# Mutations in a helical minibinder directed at a Parapedobacter DUF4369 protein

The target, a DUF4369 domain-containing protein from Parapedobacter, has the sequence: MKVKVILFTLIISHISLSLRAHTMSETAAWHAVYGNQRDTLAMLVSRIAGLQQQAHGSRHGAGEDKIRLQFAGDNFRVAENGEFRYRAVFTKRGEKPMVIDKTVDFTGIASIYPLPTSADDIGALLIRYDSGDTVSFFYRDSGTAGGELLGYVLDLVYHVNKANGINLDRLFSDWETDVIRDQTYDSVSRFIARHPDSFLTEFARMVRNNKQSKD

The starting design, a 90-residue minibinder, has the sequence: MSEESVKILKKLAFMLLRLMFNTLFGSEDDDDDDKKFTPEEIEEKTSMIIAYIKFYLYFRRKKYGVSREEVNKILKEVIEELKKMVKKKQ

Predicted starting complex, target first:
Amino acid sequence: MKVKVILFTLIISHISLSLRAHTMSETAAWHAVYGNQRDTLAMLVSRIAGLQQQAHGSRHGAGEDKIRLQFAGDNFRVAENGEFRYRAVFTKRGEKPMVIDKTVDFTGIASIYPLPTSADDIGALLIRYDSGDTVSFFYRDSGTAGGELLGYVLDLVYHVNKANGINLDRLFSDWETDVIRDQTYDSVSRFIARHPDSFLTEFARMVRNNKQSKD
Amino acid sequence: MSEESVKILKKLAFMLLRLMFNTLFGSEDDDDDDKKFTPEEIEEKTSMIIAYIKFYLYFRRKKYGVSREEVNKILKEVIEELKKMVKKKQ
């Protein structure tokens, strides 16, 4: 049930086609947004695309909800306007192929975590947004590939958020102080109040719910 | 980098491990010790724990002057302890 729901969400929530007005200054916009980080971001994107391409032709999921994954060399790329583009084709048995072509937003992530390895030894890293939309990066589970993919995605998250003025260093410093060290209902509540929309906050709410407050 | 900084970061990583385990698998010290999880639930919960500990170590190691190599050693120890904790819940 849960795996079936996640797979349907991955397929259904991948929204097609985003067209932006093309401008002669798209390269300048890319440099303006990311500055000196351009080469680092391009390298991370290439490594993610390479890991995902290794899952090409494999299936993911269980039972009748298995999907066949098709990833070309450009399955994940950064466009000249600075957008991160995700391209894939997913095919469920007996159905028309679903073409995915969408933007991935690394500044608005609600949660990020790996899914269990499934058919053909394929794992997935699930990114979920408050809208209910999801993006999954698939990989062939070789024992280290999931950890490598997560590391590259976290590096992207860090650099993209920093370029947009979002201080992830402070977020993790506050998490260390208020959640890891103190672990009290009150300290975790302070973290949630200070960071209500961060991707660490869903777990912080779970921690608070486990604490017994009679007040 | 110092040995003391590595010890501090490792201590915090293990504190996070215990916090996450208790949150996702239930308290170690009450009547819920007999709660059963499916293999799929165990894998999902353990994957989440490992991911969040990687998040923590990835973003905080520089503050403590800890190398990526030392972080990998800490993570290996954390994963081995997590395996022991999960085995007790089975």

The site is largely helical. Its hydrophobic residues include Leu150, Leu154, Phe172, Trp175, Ile180 and Phe203, with acidic Asp155 and Glu176 among them and a strand bearing Tyr113 and Pro114 alongside. The binder's first helix lies against Ile180 and Phe203, while its second runs from Pro116 to Phe172 and Glu176. Residues numbered above 100 belong to the target, and lower numbers to the binder unless stated otherwise.

All structures and binding changes described here are computed, and none is confirmed by measurement. Each round makes one mutation in the working design, the best obtained up to that point.

## 1. Position 19

Phenylalanine in place of Leu19 is a probable impairment, and a large one. The leucine, in the first helix, sits among Val179, Gln183, Phe203 and Val207, whereas the variant has no reliably modelled binding arrangement. A rigid ring may be too bulky for this space, and leucine stays.

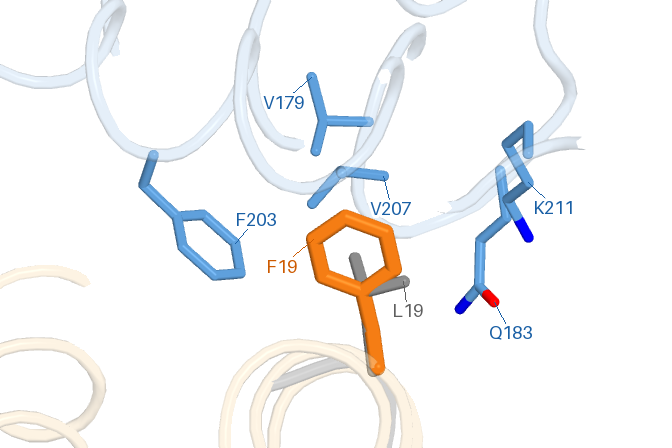
Phenylalanine in place of Leu19, overlaid on the earlier pose near Val179, Phe203 and Val207, with the old side chain gray, the new one orange and target residues blue. In every panel, a dashed line is a polar contact in that particular model; the description keeps to bonds found in a majority of the models.

## 2. Position 55

Isoleucine in place of Phe55 is predicted to enhance affinity. This second-helix residue keeps Leu150, Leu154 and Phe172 as partners but gives up Ile112 and Phe199. Elsewhere, Leu24 gains Phe203 and Tyr58 gains Tyr158, although contacts with Trp175 are lost. A smaller hydrophobic side chain may let the helices settle more comfortably, and the variant becomes the working design.

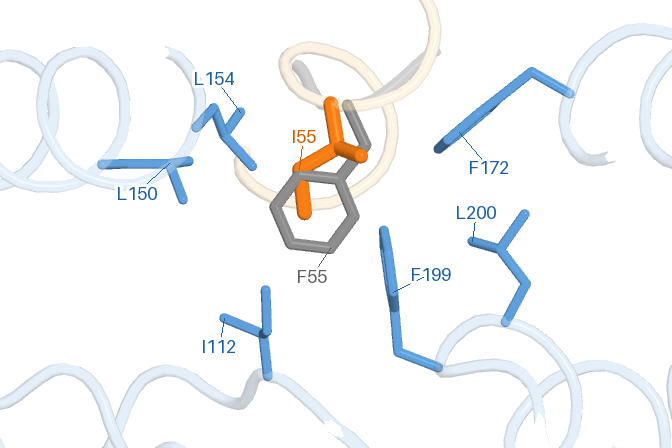
Isoleucine in place of Phe55, with Ile112, Leu150, Leu154, Phe172 and Phe199.

## 3. Position 16

With lysine in place of Leu16, computed affinity comes out far behind that of the working design. The leucine, in the first helix, rests against Ile180, and without it no dependable complex emerges. The likely cost is that of burying a charge against a hydrophobic surface, so the mutation is dropped.

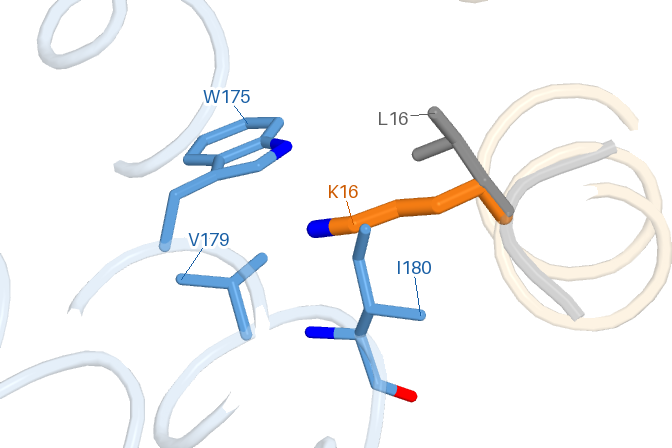
Lysine in place of Leu16, overlaid on the earlier pose beside Trp175, Val179 and Ile180.

## 4. Position 55

The variant with valine in place of Ile55 is modelled as an equivalent binder. Shorter by one carbon, valine only grazes Leu150, Leu154 and Phe172, against which isoleucine packs. New contacts, including Met48 with Met206 and Tyr56 with Trp175, may compensate. Isoleucine is retained.

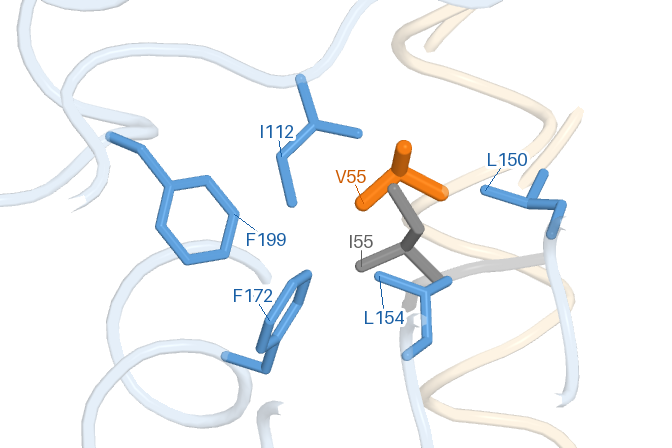
Valine in place of Ile55, with Leu150, Leu154 and Phe172.

## 5. Position 24

Glycine in place of Leu24 is expected to leave binding essentially unchanged. The first helix loses the contact between this residue and Phe203, while Leu16 regains Trp175. Since Met20 and Thr23 also cover Phe203, the leucine may be redundant, but its removal brings no advantage and is not adopted.

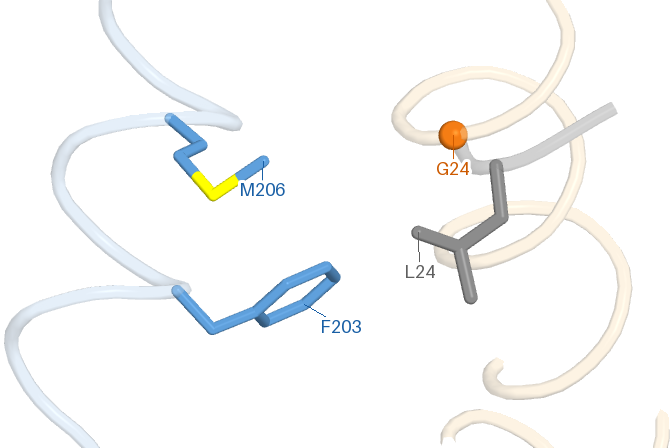
Glycine in place of Leu24, near Phe203 and Met206.

## 6. Position 59

Leucine in place of Phe59 is a probable impairment. From the second helix, the ring reaches Tyr158, Leu168 and Phe172; leucine keeps Phe172 but exchanges the others for Leu154 and Phe199. Hydrophobicity alone thus seems insufficient where a broad aromatic face can span the patch. Phenylalanine remains.

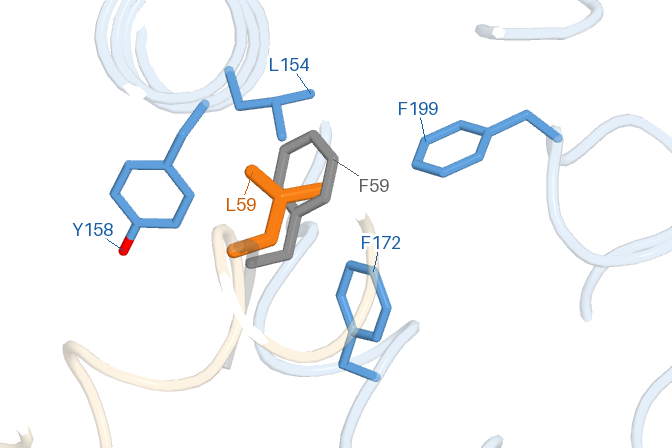
Leucine in place of Phe59, overlaid in the new pose with Leu154, Tyr158, Phe172 and Phe199.

## 7. Position 23

Glutamate in place of Thr23 is neutral with respect to predicted affinity. It preserves the first helix's packing against Phe203, Met206 and Val207 and adds a hydrogen bond to Asn210. Such a bond may do little more than replace bonds to water, and the working design keeps threonine.

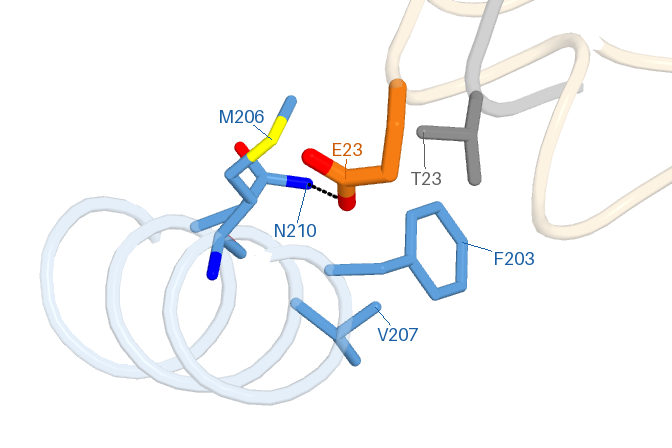
Glutamate in place of Thr23, with Phe203, Met206, Val207 and Asn210.

## 8. Position 58

With lysine in place of Tyr58, predicted affinity falls far behind. The tyrosine, in the second helix, lies against Leu154, Asp155 and Tyr158 and hydrogen-bonds to Asp155. Lysine could in principle pair with that aspartate, yet no credible bound arrangement is found, suggesting that charge cannot substitute for the ring's packing. Tyrosine stays.

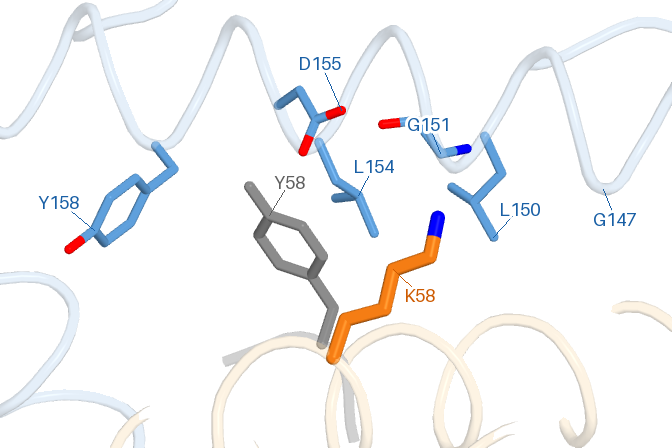
Lysine in place of Tyr58, overlaid on the earlier pose near Leu154, Asp155 and Tyr158.

## 9. Position 51

Serine in place of Ala51 gives a binder of about equal predicted strength. The alanine, in the second helix, touches Pro114, whereas serine merely brushes Ile112 and Tyr113. A small polar group appears tolerable beside the target's strand, but it gains nothing and is not carried forward.

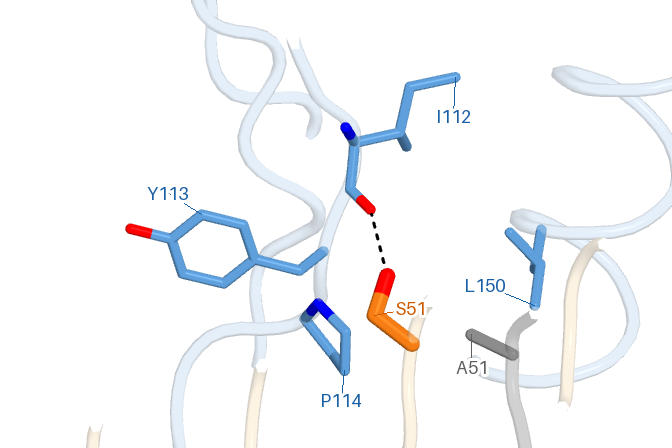
Serine in place of Ala51, beside Ile112, Tyr113 and Pro114.

## 10. Position 20

The expectation is that asparagine in place of Met20 weakens binding greatly. Methionine extends from the first helix onto Phe203, while the variant cannot be placed on the target with confidence. A short polar amide is presumably a poor partner for that ring, and methionine is kept.

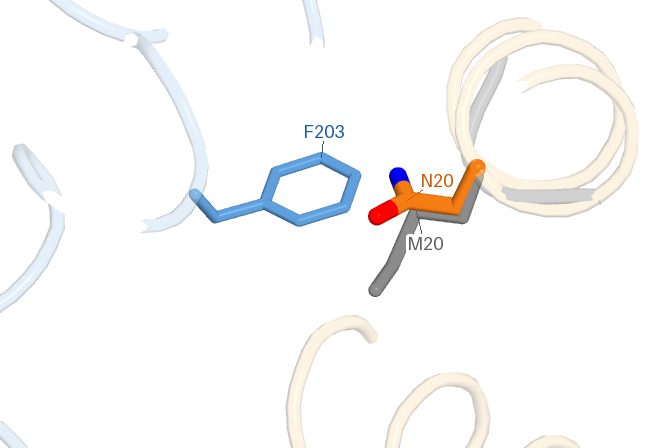
Asparagine in place of Met20, overlaid on the earlier pose next to Phe203.

## 11. Position 16

Arginine in place of Leu16 is a probable impairment of large size. As with lysine, the packing against Ile180 gives way to an unresolved complex, even with acidic Glu176 nearby. Both results point to a need for an uncharged, hydrophobic side chain, and leucine again remains.

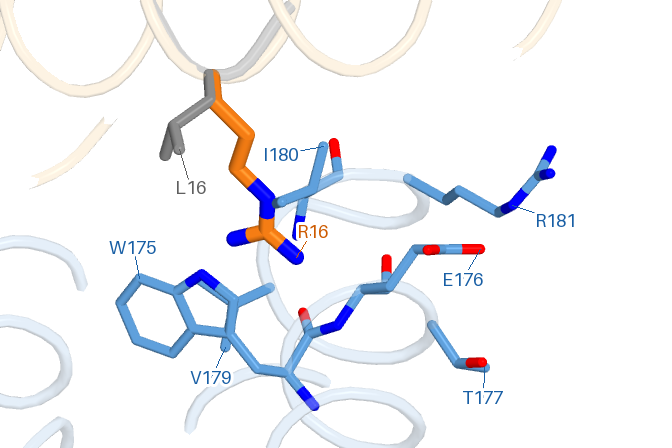
Arginine in place of Leu16, overlaid on the earlier pose near Trp175, Glu176 and Ile180.

## 12. Position 56

Alanine in place of Tyr56 sharply reduces predicted affinity. This second-helix tyrosine hydrogen-bonds to Glu176 and lies against both it and Ile180; the variant yields no trustworthy pose. A methyl group may offer too little packing surface, and it cannot form a hydrogen bond. The mutation is discarded.

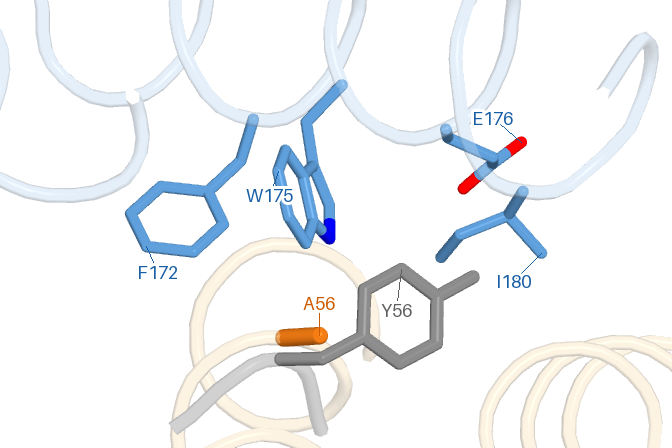
Alanine in place of Tyr56, overlaid on the earlier pose near Trp175, Glu176 and Ile180.

## 13. Position 56

With threonine in place of Tyr56, computed affinity comes out ahead. Threonine relinquishes Glu176 and Ile180, and instead packs against Trp175 and hydrogen-bonds to it. Tyr52 also regains Trp175, and Ala51 meets Tyr113, although Ile55 loses Leu150. The ring is therefore dispensable, and the contrast with alanine suggests that a hydroxyl combined with some bulk suits this position. The variant becomes the working design.

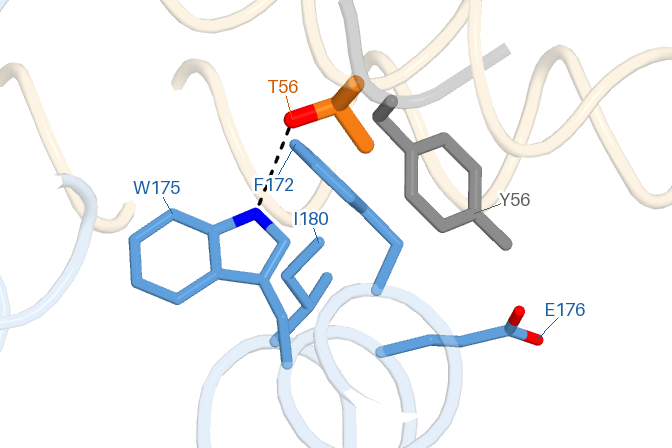
Threonine in place of Tyr56, with Phe172, Trp175, Glu176 and Ile180.

## 14. Position 19

The variant with isoleucine in place of Leu19 is predicted to bind about as well as the working design. It keeps Gln183 and Val207 and trades Val179 for Ile180. Taken with the phenylalanine result, this suggests that the space accepts different branching more readily than a ring. Leucine is retained.

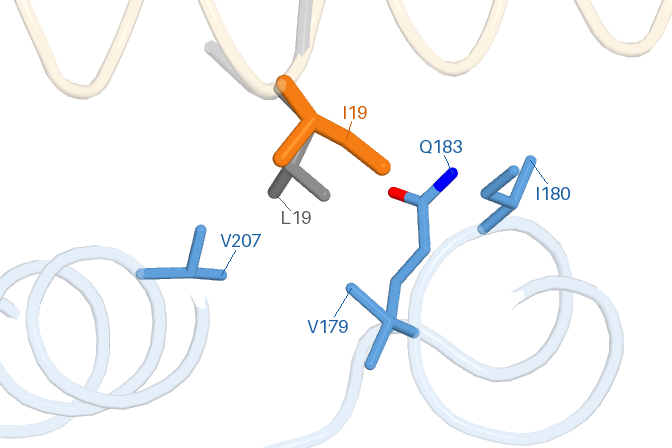
Isoleucine in place of Leu19, with Val179, Ile180, Gln183 and Val207.

## 15. Position 58

Alanine in place of Tyr58 is expected to weaken binding severely. The packing against Leu154 and Asp155 disappears, as do the hydrogen bonds to the aspartate's side chain and backbone. The binder shifts, and Thr56 loses its packing against Trp175. Tyrosine, which stays, appears to anchor this helix in a way that neither alanine nor lysine reproduces.

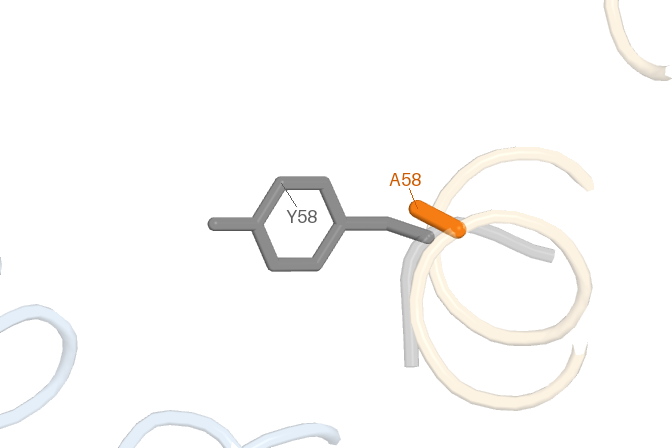
Alanine in place of Tyr58, overlaid in the new pose, with no target residue close enough to be drawn.

## 16. Position 15

Serine in place of Met15 is a probable wash. Methionine, in the first helix, lies against Ile180 and Arg181, while serine makes only glancing contact with Ile180 and Gln183. Leu12 also loses Arg181, so packing on this arginine seems to contribute little. The working design is unchanged.

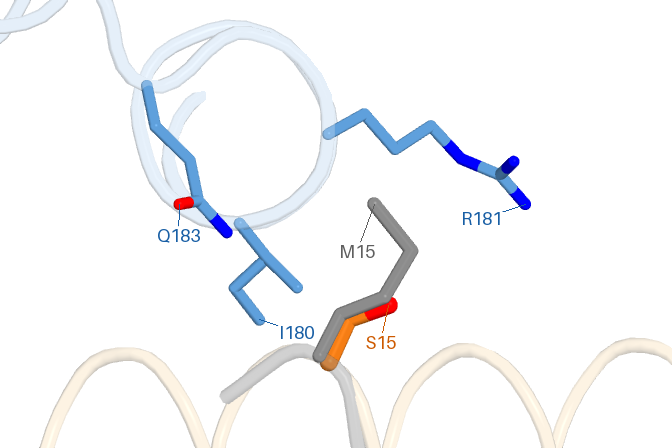
Serine in place of Met15, near Ile180, Arg181 and Gln183.

## 17. Position 43

Proline in place of Glu43 has no clear effect on predicted affinity. Both residues touch Pro116 in a target loop, and in the variant Glu44 gains a hydrogen bond to Tyr113 while Tyr58 loses its bond to the Asp155 backbone. Proline is probably tolerated because it lies early in the second helix, where a backbone hydrogen-bond donor is less needed. It is not adopted.

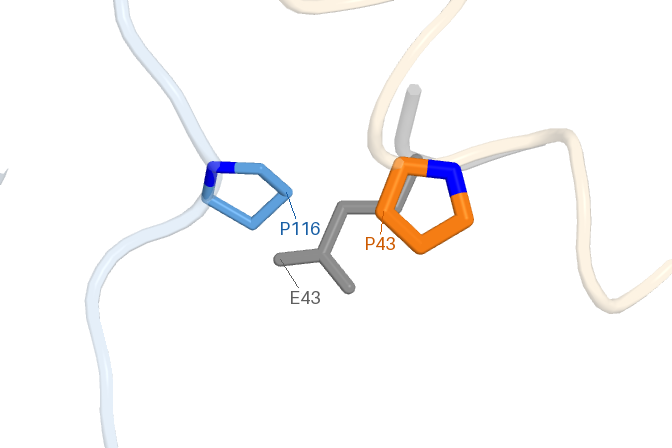
Proline in place of Glu43, beside Pro116.

## 18. Position 52

With serine in place of Tyr52, modelled affinity comes out far behind. The tyrosine projects from the second helix to Trp175, Leu200 and Phe203, whereas serine holds no lasting contact. The binder moves, Thr23 and Leu24 leave Phe203, and Tyr64 no longer packs against Glu176. The ring evidently helps position both helices, and it is kept.

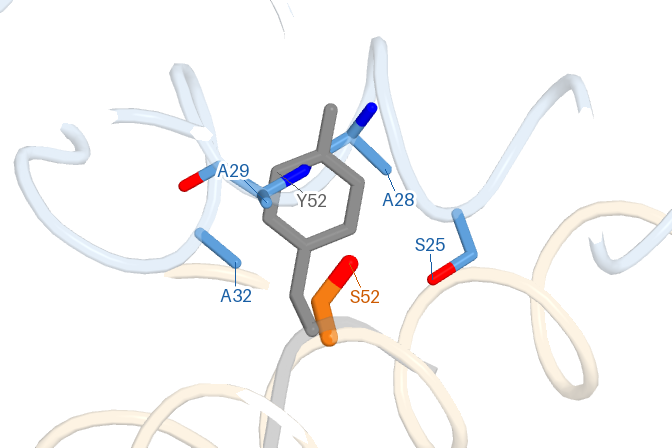
Serine in place of Tyr52, overlaid in the new pose with the target's Ser25, Ala28, Ala29 and Ala32.

## The final design and the requirements of the site

The best design is that of round 13, with isoleucine in place of Phe55 and threonine in place of Tyr56. It is predicted to bind far better than the starting design, through a confidently modelled interface.

Its sequence is: MSEESVKILKKLAFMLLRLMFNTLFGSEDDDDDDKKFTPEEIEEKTSMIIAYIKITLYFRRKKYGVSREEVNKILKEVIEELKKMVKKKQ

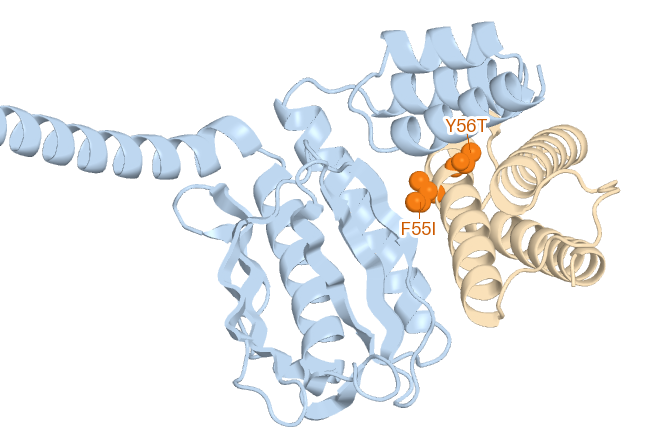
The final complex, with the target pale blue, the binder pale orange and the mutated side chains as orange spheres.

In the first helix, the predictions favor hydrophobic side chains at the core of the interface: leucine at 16 against Ile180, leucine or isoleucine at 19 against Val207, and methionine at 20 against Phe203. In the second, they favor aromatic rings at three positions: Tyr52 against Trp175 and Phe203, Tyr58 against Leu154 and Asp155, and Phe59 against Tyr158 and Phe172. Between these, compact branched residues do best, with isoleucine or valine at 55 and threonine at 56 to bond with Trp175. Arg60 forms a salt bridge and Tyr64 a hydrogen bond with Glu176, although neither is tested by mutation.

Positions 15, 23, 24, 43 and 51 each tolerate the substitution tried, without benefit. The changes to avoid, on these predictions, are a positive charge at 16 or 58, a bulky ring at 19, a short polar residue at 20, alanine at 56, and loss of the ring at 52, 58 or 59.